The site on the molybdopterin synthase sulfur carrier subunit poses a problem of mixed chemistry. Nonpolar side chains lie among arginines and next to a tail rich in proline and glycine, so a binder faces oily surface, charge and bare backbone together. Our binder is a nanobody. Every effect described comes from computed structures and a computed assessment of their interfaces, with no experiment to confirm it.

Target: MTVRYFAAARAAAGVEHETVNLQPGATVADLVDTLRARGAALSAVLARCSYLRDGVAVRDTRTPLGDGQTVDVLPPFAGG

Starting nanobody: QVQLVESGGGLVQPGGSLRLSCAASGSIFTFLGMGWYRQAPGEQRESVASMDLLGDTFYADSVKGRFTISRDNAKNTVALQMNSLKPEDTAVYYCHALLRSGSVINDYWGQGTQVTVSS

The predicted pose of the binder on its target:
């Protein structure tokens, strides 16, 4: 699956996008936990982000993820 | 060319109120995240208020209880209601927003609007 980073999340991640492999049945929450474990800067930004799954707002992070889906990481603040 | 345009700034007495508005010029856009920032002369730009895609809000401690960020989806605008204004609120206020048009997502800054709080 693909993760795309915007604004402050892009700055904290150091990349505009990446491919992440998750186990079958993984959720948006599982993805976020995986990303937060990568570093303190990204973890701090992710604490305040909202998400899109294939362009649709994620209101409940228990939302399941499938192969080939895209998650957009949307902080409510500017980067930098 | 996409531009965010702030309005509603001006001169107001201490204790007064102002309502700032931020609109995207051009095509139809969806706000995915937004924030208000301010900068006084000789100081760094600071975050004032922000709202995420789900509507959750965040405020600087200096403005909590006095300022309210809101979004009007019908008008596709973002507003900052500023009550109980103080001289230290004097600054240029900037809108920042993460906008979606189709499959494209980018963030943008406005050009700023002056707010002056003086007796």
């Amino acid at each position: 699956m693909t993760v795309r980073y915007f604004a402050a999340a892009r700055a904290a991640a150091g990349v505009e996008h990446e491919t992440v492999n998750l186990q079958p049945g993984a959720t948006v929450a599982d993805l976020v936990d995986t990303l937060r474990a990568r570093g303190a800067a990204l973890s701090a930004v992710l604490a305040r982000c909202s998400y899109l799954r294939d362009g649709v707002a994620v209101r409940d992070t228990r939302t399941p993820l499938g192969d080939g889906q895209t998650v957009d990481v949307l902080p409510p603040f500017a980067g930098g | 060319q996409v531009q965010l345009v702030e309005s509603g700034g001006g001169l107001v007495q201490p204790g007064g109120s102002l309502r700032l508005s931020c609109a995207a010029s051009g095509s139809i856009f969806t706000f995915l995240g937004m924030g208000w920032y301010r900068q006084a002369p000789g100081e760094q730009r600071e975050s004032v208020a922000s709202m995420d895609l789900l509507g959750d809000t965040f405020y600087a401690d200096s403005v909590k209880g006095r300022f309210t960020i809101s979004r009007d989806n019908a008008k596709n605008t973002v507003a900052l209601q500023m009550n109980s204004l103080k001289p230290e609120d004097t600054a240029v206020y900037y809108c920042h927003a993460l906008l979606r048009s189709g499959s494209v997502i980018n963030d943008y800054w406005g050009q700023g609007t002056q707010v002056t709080v003086s007796s």

Numbering runs sequentially along each chain rather than by an antibody scheme. Each candidate is compared with the working design, the best so far, which begins as the starting nanobody.

## Candidate 1: L32I/L53F

Binder Leu32, in CDR1, packs against target Leu74; Leu53, in CDR2, meets target Ser50 and Ala57. For predicted binding, is L32I/L53F an upgrade or a downgrade?

Result: A large downgrade, with no reliable binding arrangement. Both replacements are nonpolar, so shape may be the difficulty: isoleucine branches nearer the backbone, and phenylalanine needs more room. Either could be responsible.

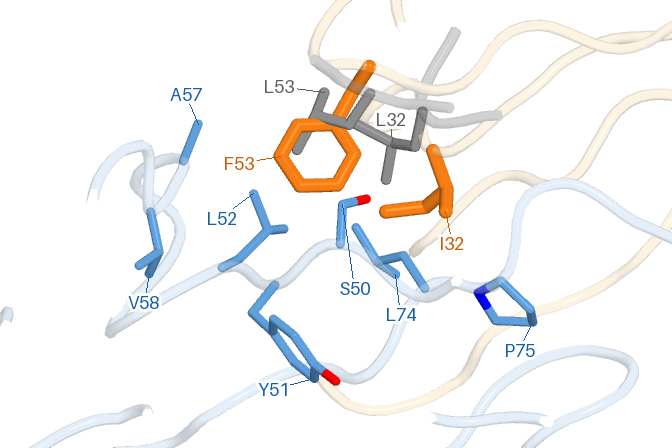
L32I/L53F overlaid on the earlier pose near target Ser50, Ala57 and Leu74, with old side chains gray, new ones orange and target residues blue. The close-ups each come from a single predicted structure, whose polar contacts are dashed; the text goes by what most predictions agree on, which may be fewer bonds.

## Candidate 2: L32N/F58M

Leu32 rests on target Leu74, and CDR2's Phe58 on target Arg48 and Pro76. Is L32N/F58M predicted to favour or disfavour binding?

Result: It strongly disfavours predicted binding, and the model settles on no pose. Asparagine puts a polar amide beside a leucine, while methionine gives up a flat ring suited to arginine and proline. Both are plausible costs.

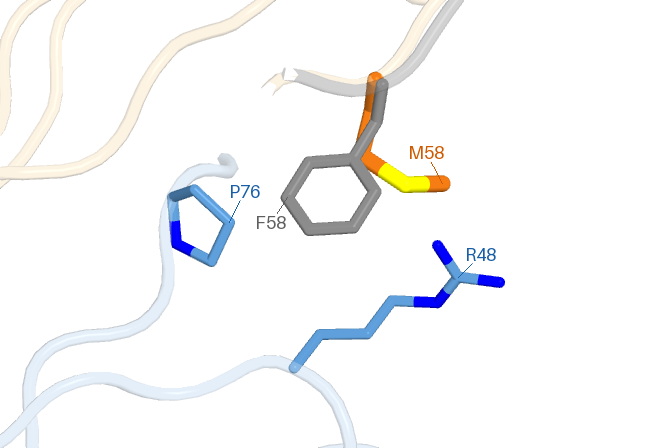
F58M overlaid on the earlier pose, beside target Arg48 and Pro76.

## Candidate 3: I105N

Ile105, in CDR3, lies against target Phe6. What would you expect I105N to do to binding strength, if anything?

Result: Probably weaken it greatly; no dependable complex is predicted. This change stands alone, so position 105 matters. Isoleucine's branched hydrocarbon presumably covers the aromatic ring in a way that a water-loving amide cannot.

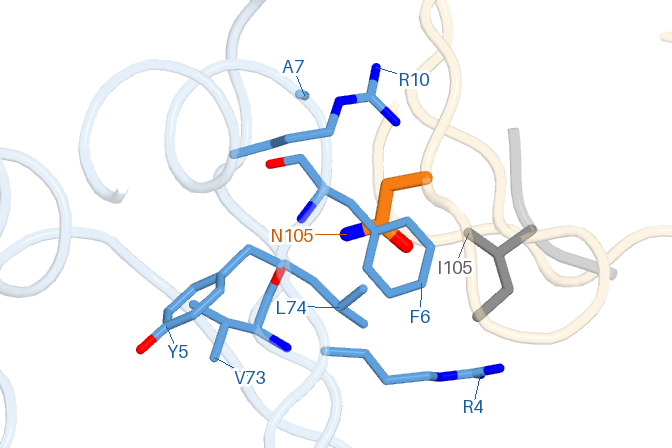
I105N overlaid on the earlier pose, near target Arg4, Phe6 and Ala7.

## Candidate 4: L54M

CDR2's Leu54 leans on target Arg59. How does L54M alter the modelled interaction?

Result: It is sharply diminished, and the pose becomes uncertain. Methionine is nonpolar and similar in size, so the contacts do not readily explain this. Perhaps a flexible chain supports the arginine less well than a stiffer, broader group.

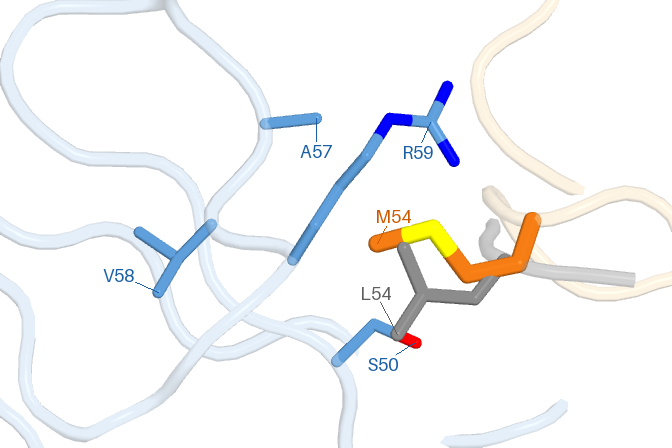
L54M beside target Ala57, Val58 and Arg59.

## Candidate 5: L53N/S103Y

Leu53 contacts target Ser50 and Ala57, while CDR3's Ser103 only grazes target Arg4. Does L53N/S103Y upgrade or downgrade predicted binding?

Result: A steep downgrade, without a trustworthy pose. Losing leucine's packing is a reasonable suspect, but the much larger tyrosine might also crowd the edge of the interface.

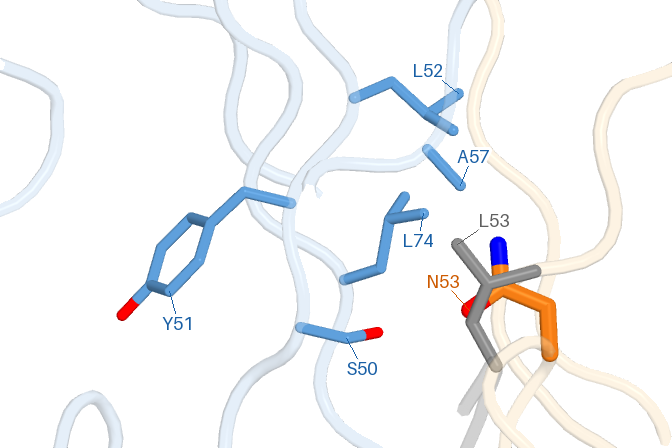
L53N overlaid on the earlier pose, near target Ser50, Leu52 and Ala57.

## Candidate 6: S50V/D52E

The binder's Ser50 and Asp52, both in CDR2, sit against target Pro76. Should S50V/D52E favour or disfavour binding?

Result: The prediction disfavours it heavily and finds no convincing complex. Valine replaces a hydroxyl with a branched nonpolar group, and glutamate adds length at the same charge. There may be little spare room around the proline.

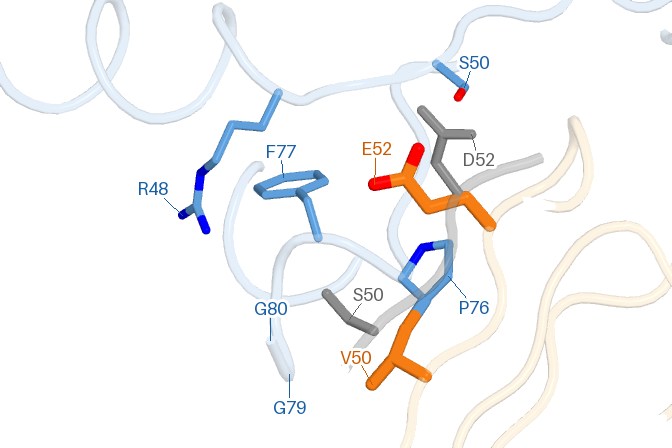
S50V/D52E near target Pro76 and Phe77.

## Candidate 7: L53H/R100H

Leu53 packs with target Ser50 and Ala57, and CDR3's Arg100 hydrogen-bonds to the backbone of target Gly55. What do you expect L53H/R100H to do to affinity?

Result: Probably lower it a great deal, with no stable placement predicted. Histidine is more polar than leucine and lacks arginine's reach, so the packing, the hydrogen bond or both may suffer.

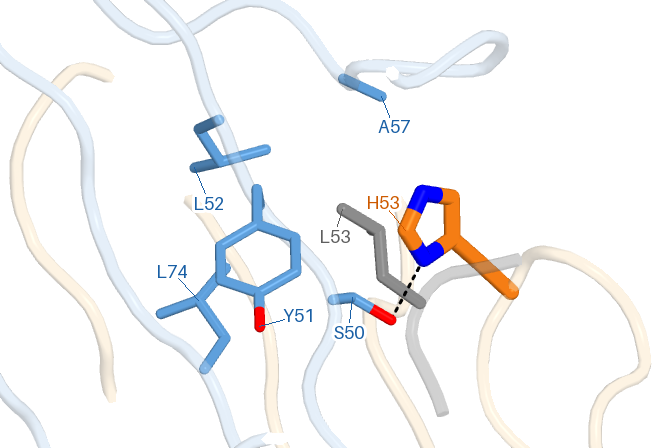
L53H near target Ser50, Leu52 and Ala57.

## Candidate 8: M34I/L54F

CDR1's Met34 brushes target Pro76, and Leu54 rests on target Arg59. How does M34I/L54F alter the computed interaction?

Result: It is enhanced, and this becomes the working design. Ile34 still only brushes Pro76, but Phe54 spreads across target Ala57, Val58 and Arg59. Binder Asp56 gains a salt bridge to Arg59, while Leu53 loses Ala57. A broad, rigid ring plausibly covers this loop better than leucine or methionine, though Ile34 may contribute.

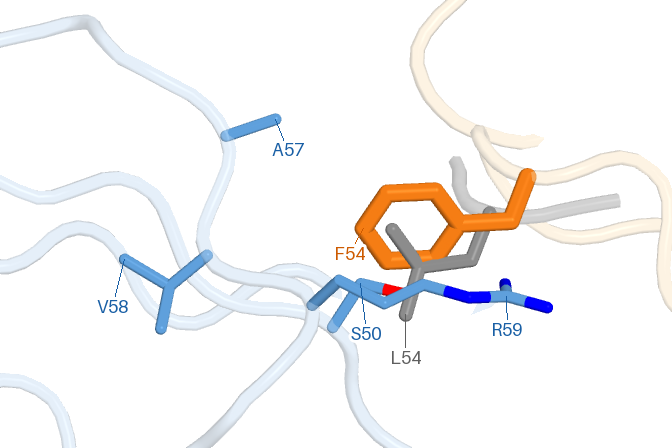
L54F beside target Ala57, Val58 and Arg59.

## Candidate 9: F54E/I105M

Phe54 now covers target Ala57, Val58 and Arg59; Ile105 meets target Phe6. Is F54E/I105M a predicted upgrade or downgrade for binding?

Result: A severe downgrade, leaving the pose unresolved. Glutamate could in principle pair with Arg59, but it sacrifices the ring's surface, and methionine may fit Phe6 less snugly. We cannot separate the two effects.

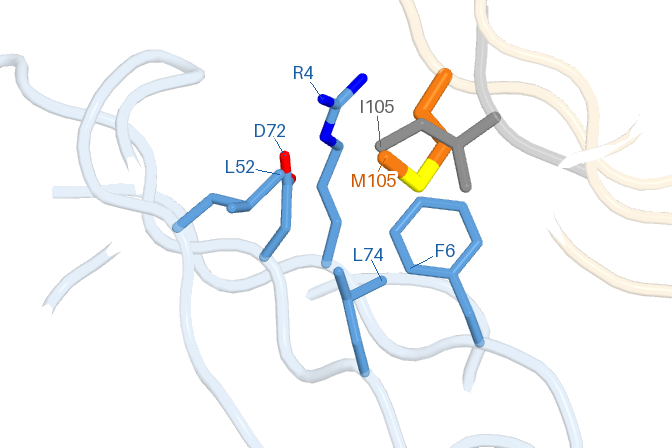
I105M near target Arg4, Phe6 and Leu74.

## Candidate 10: L32F/N106D

Leu32 touches target Leu74, whereas CDR3's Asn106 has no consistent partner on the target. Would L32F/N106D favour or disfavour modelled binding?

Result: It favours modelled binding, and both changes join the working design. Phe32 reaches target Leu52 as well as Leu74, and Asp106 lightly contacts target Arg10. Binder Ser50 gains a hydrogen bond to the Pro76 backbone, while Phe54 loses Val58 and the Asp56 salt bridge disappears. Wider nonpolar coverage is a likely benefit, perhaps helped by the negative charge near Arg10.

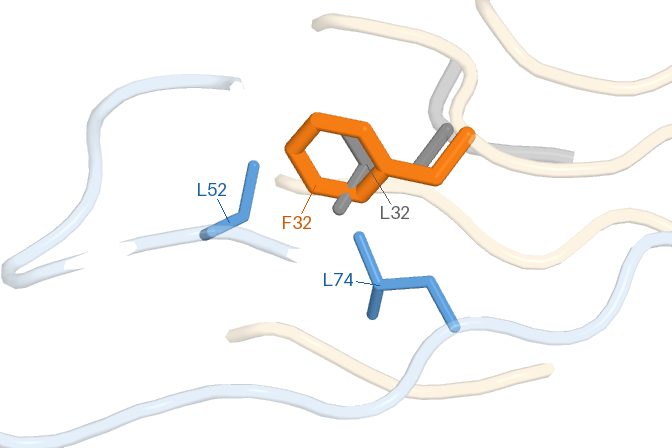
L32F beside target Leu52 and Leu74.

## Candidate 11: L98D

Leu98, in CDR3, packs against both Phe6 and Leu74 of the target. What should L98D do to the strength of binding?

Result: Probably weaken it drastically; the prediction yields no credible pose. A carboxylate on this nonpolar patch would have to shed water with little compensation, which likely explains why a single change costs so much.

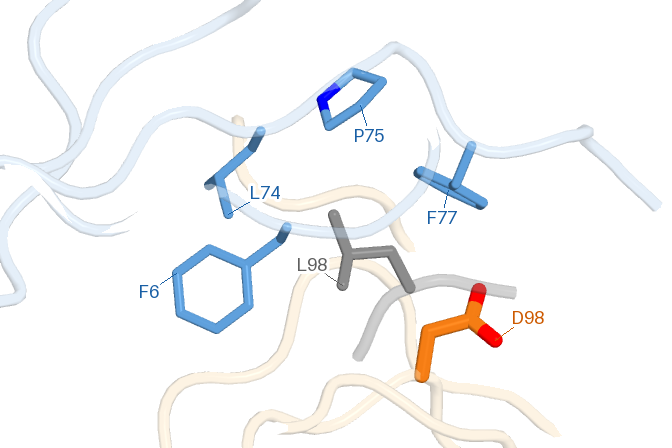
L98D near target Phe6 and Leu74.

## Candidate 12: F32G/F58R

Phe32 spans target Leu52 and Leu74, and Phe58 lies on target Arg48 and Pro76. How does F32G/F58R affect the predicted interaction?

Result: It is greatly diminished, with no clear docking position. Glycine removes the side chain covering the leucines, and arginine brings positive charge toward Arg48. Either might be enough.

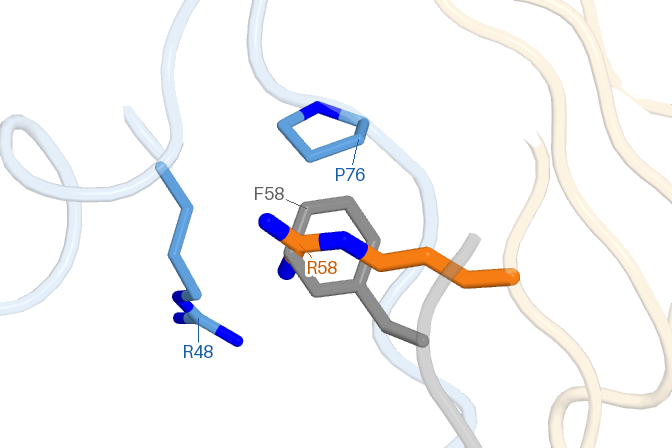
F58R beside target Arg48 and Pro76.

## Candidate 13: L98F/I105F

Leu98 and Ile105 share target Phe6, with Leu98 also touching target Leu74. For computed binding, is L98F/I105F an upgrade or a downgrade?

Result: A major downgrade, and no pose holds up. Two added rings may overcrowd the space around Phe6. Nonpolar character alone seems insufficient here, although neither ring is tested separately.

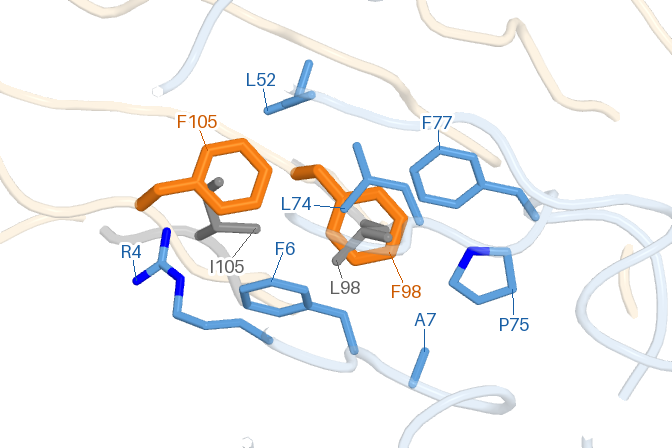
L98F/I105F near target Phe6 and Leu74.

## Candidate 14: G33S/D52S

CDR1's Gly33 just reaches target Pro75 and Pro76, and Asp52 packs beside Pro76. Is G33S/D52S expected to favour or disfavour binding?

Result: It strongly disfavours predicted binding, leaving the placement in doubt. Serine adds bulk where glycine has no side chain, and at 52 it removes a carboxylate that may organize the loop. These light contacts do not settle the cause.

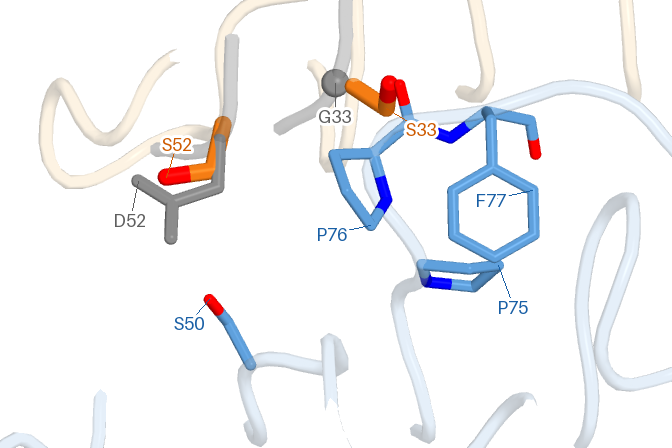
G33S/D52S overlaid on the earlier pose, near target Pro75 and Pro76.

## Candidate 15: S50Y/M51V

Binder Ser50 packs on target Pro76 and hydrogen-bonds to its backbone; neighbouring Met51 scarcely meets that proline. What would you predict S50Y/M51V does to binding strength?

Result: Probably weaken it substantially, and no reliable complex emerges. Tyrosine keeps a hydroxyl but holds it much farther out, on a ring that may clash. Valine could also disturb the support beneath CDR2.

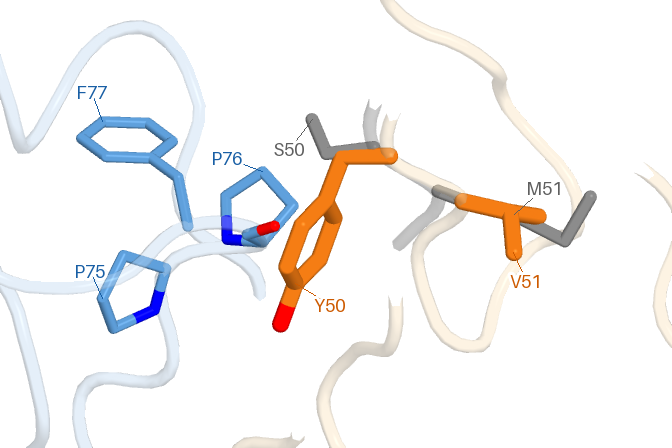
S50Y/M51V overlaid on the earlier pose, near target Pro75, Pro76 and Phe77.

## Candidate 16: M51Y/D52R

Met51 is at the fringe of target Pro76, and Asp52 lies against it. How does M51Y/D52R alter the modelled interaction?

Result: It is much diminished, and the nanobody binds in a different pose in the model. Tyr51 has no steady target contact; Arg52 packs against target Asp54 and hydrogen-bonds to its backbone. The larger residues may no longer fit near Pro76, and the new contacts apparently do not compensate.

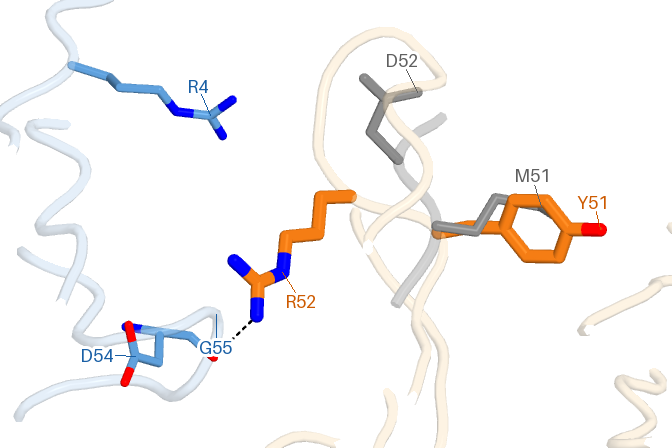
M51Y/D52R with the two binders superimposed, near target Arg4, Asp54 and Gly55.

## Candidate 17: D107E

CDR3's Asp107 packs against target Ala7 and forms a salt bridge with target Arg10. For predicted binding, is D107E an upgrade or a downgrade?

Result: A large upgrade, carried into the working design. Glu107 keeps the Ala7 contact and trades the salt bridge for a hydrogen bond to the backbone of target Gly79. The extra methylene probably lets the carboxylate reach and steady the flexible tail. As the only change, it earns the credit.

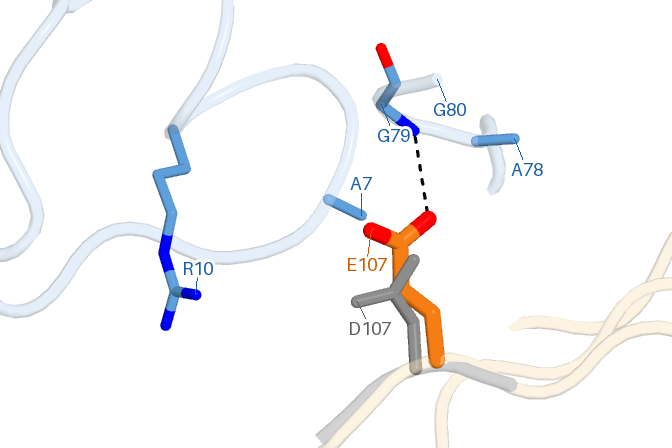
D107E near target Ala7, Arg10 and Gly79.

## Candidate 18: I34R/L53K

Ile34 skims target Pro76, and Leu53 contacts target Ser50. Should I34R/L53K favour or disfavour computed binding?

Result: It heavily disfavours computed binding, with no settled pose. Position 34 usually points into a nanobody's core, where arginine would be disruptive, and lysine adds positive charge near an arginine-rich surface. Either could account for the loss.

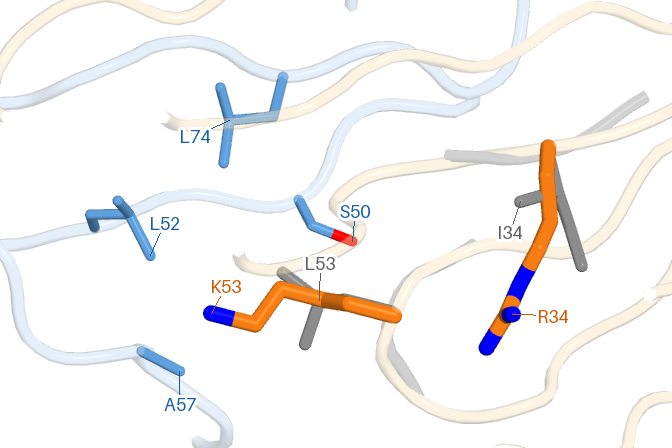
I34R/L53K overlaid on the earlier pose, near target Ser50, Leu52 and Ala57.

## What the target asks of a binder

The best design overall is candidate 17, carrying L32F/M34I/L54F/N106D/D107E. Its interface is confidently modelled, and its predicted binding is far better than the starting nanobody's.

Final nanobody: QVQLVESGGGLVQPGGSLRLSCAASGSIFTFFGIGWYRQAPGEQRESVASMDLFGDTFYADSVKGRFTISRDNAKNTVALQMNSLKPEDTAVYYCHALLRSGSVIDEYWGQGTQVTVSS

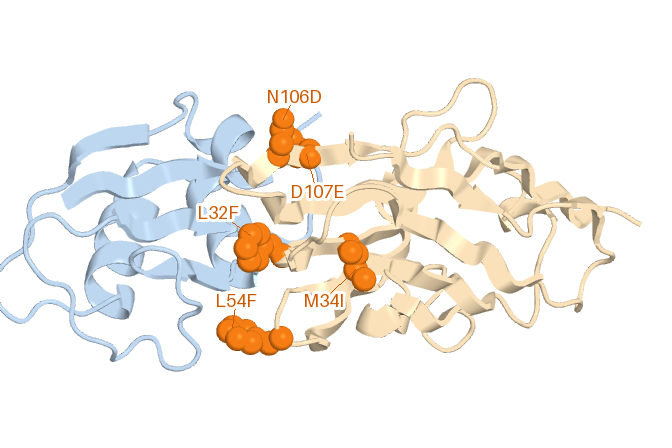
The whole final complex, with the target pale blue, the binder pale orange and side chains that differ from the start as orange spheres.

The predictions favour fitted nonpolar side chains over the target's Phe6, Leu52 and Leu74: binder Leu98 and Ile105, with the broader Phe32 alongside. They also favour Phe54 over target Ala57 to Arg59, and keeping Phe58 against Arg48, Pro76 and Phe77. The rings at 32 and 54 each arrive with a second change, so their individual benefit is inferred.

Along the target's tail, they favour compact Ser50 and Asp52 at Pro76, and above all glutamate at 107, reaching the Gly79 backbone. Binder Tyr37, His96 and Trp109 surround target Ala78, with Tyr37 hydrogen-bonding to its backbone, though none of the three is varied. Elsewhere, Leu53 rests on target Ser50 and Arg100 bonds to the Gly55 backbone; both are replaced only in paired changes, all unfavourable.

The clearest things to avoid are aspartate at 98, asparagine at 105 and methionine at 54, each costly by itself. Paired changes also caution against crowding Phe6 or Pro76 and bringing positive charge toward the target's arginines. Throughout, the predictions favour side chains whose shape and reach suit the site as well as their chemistry.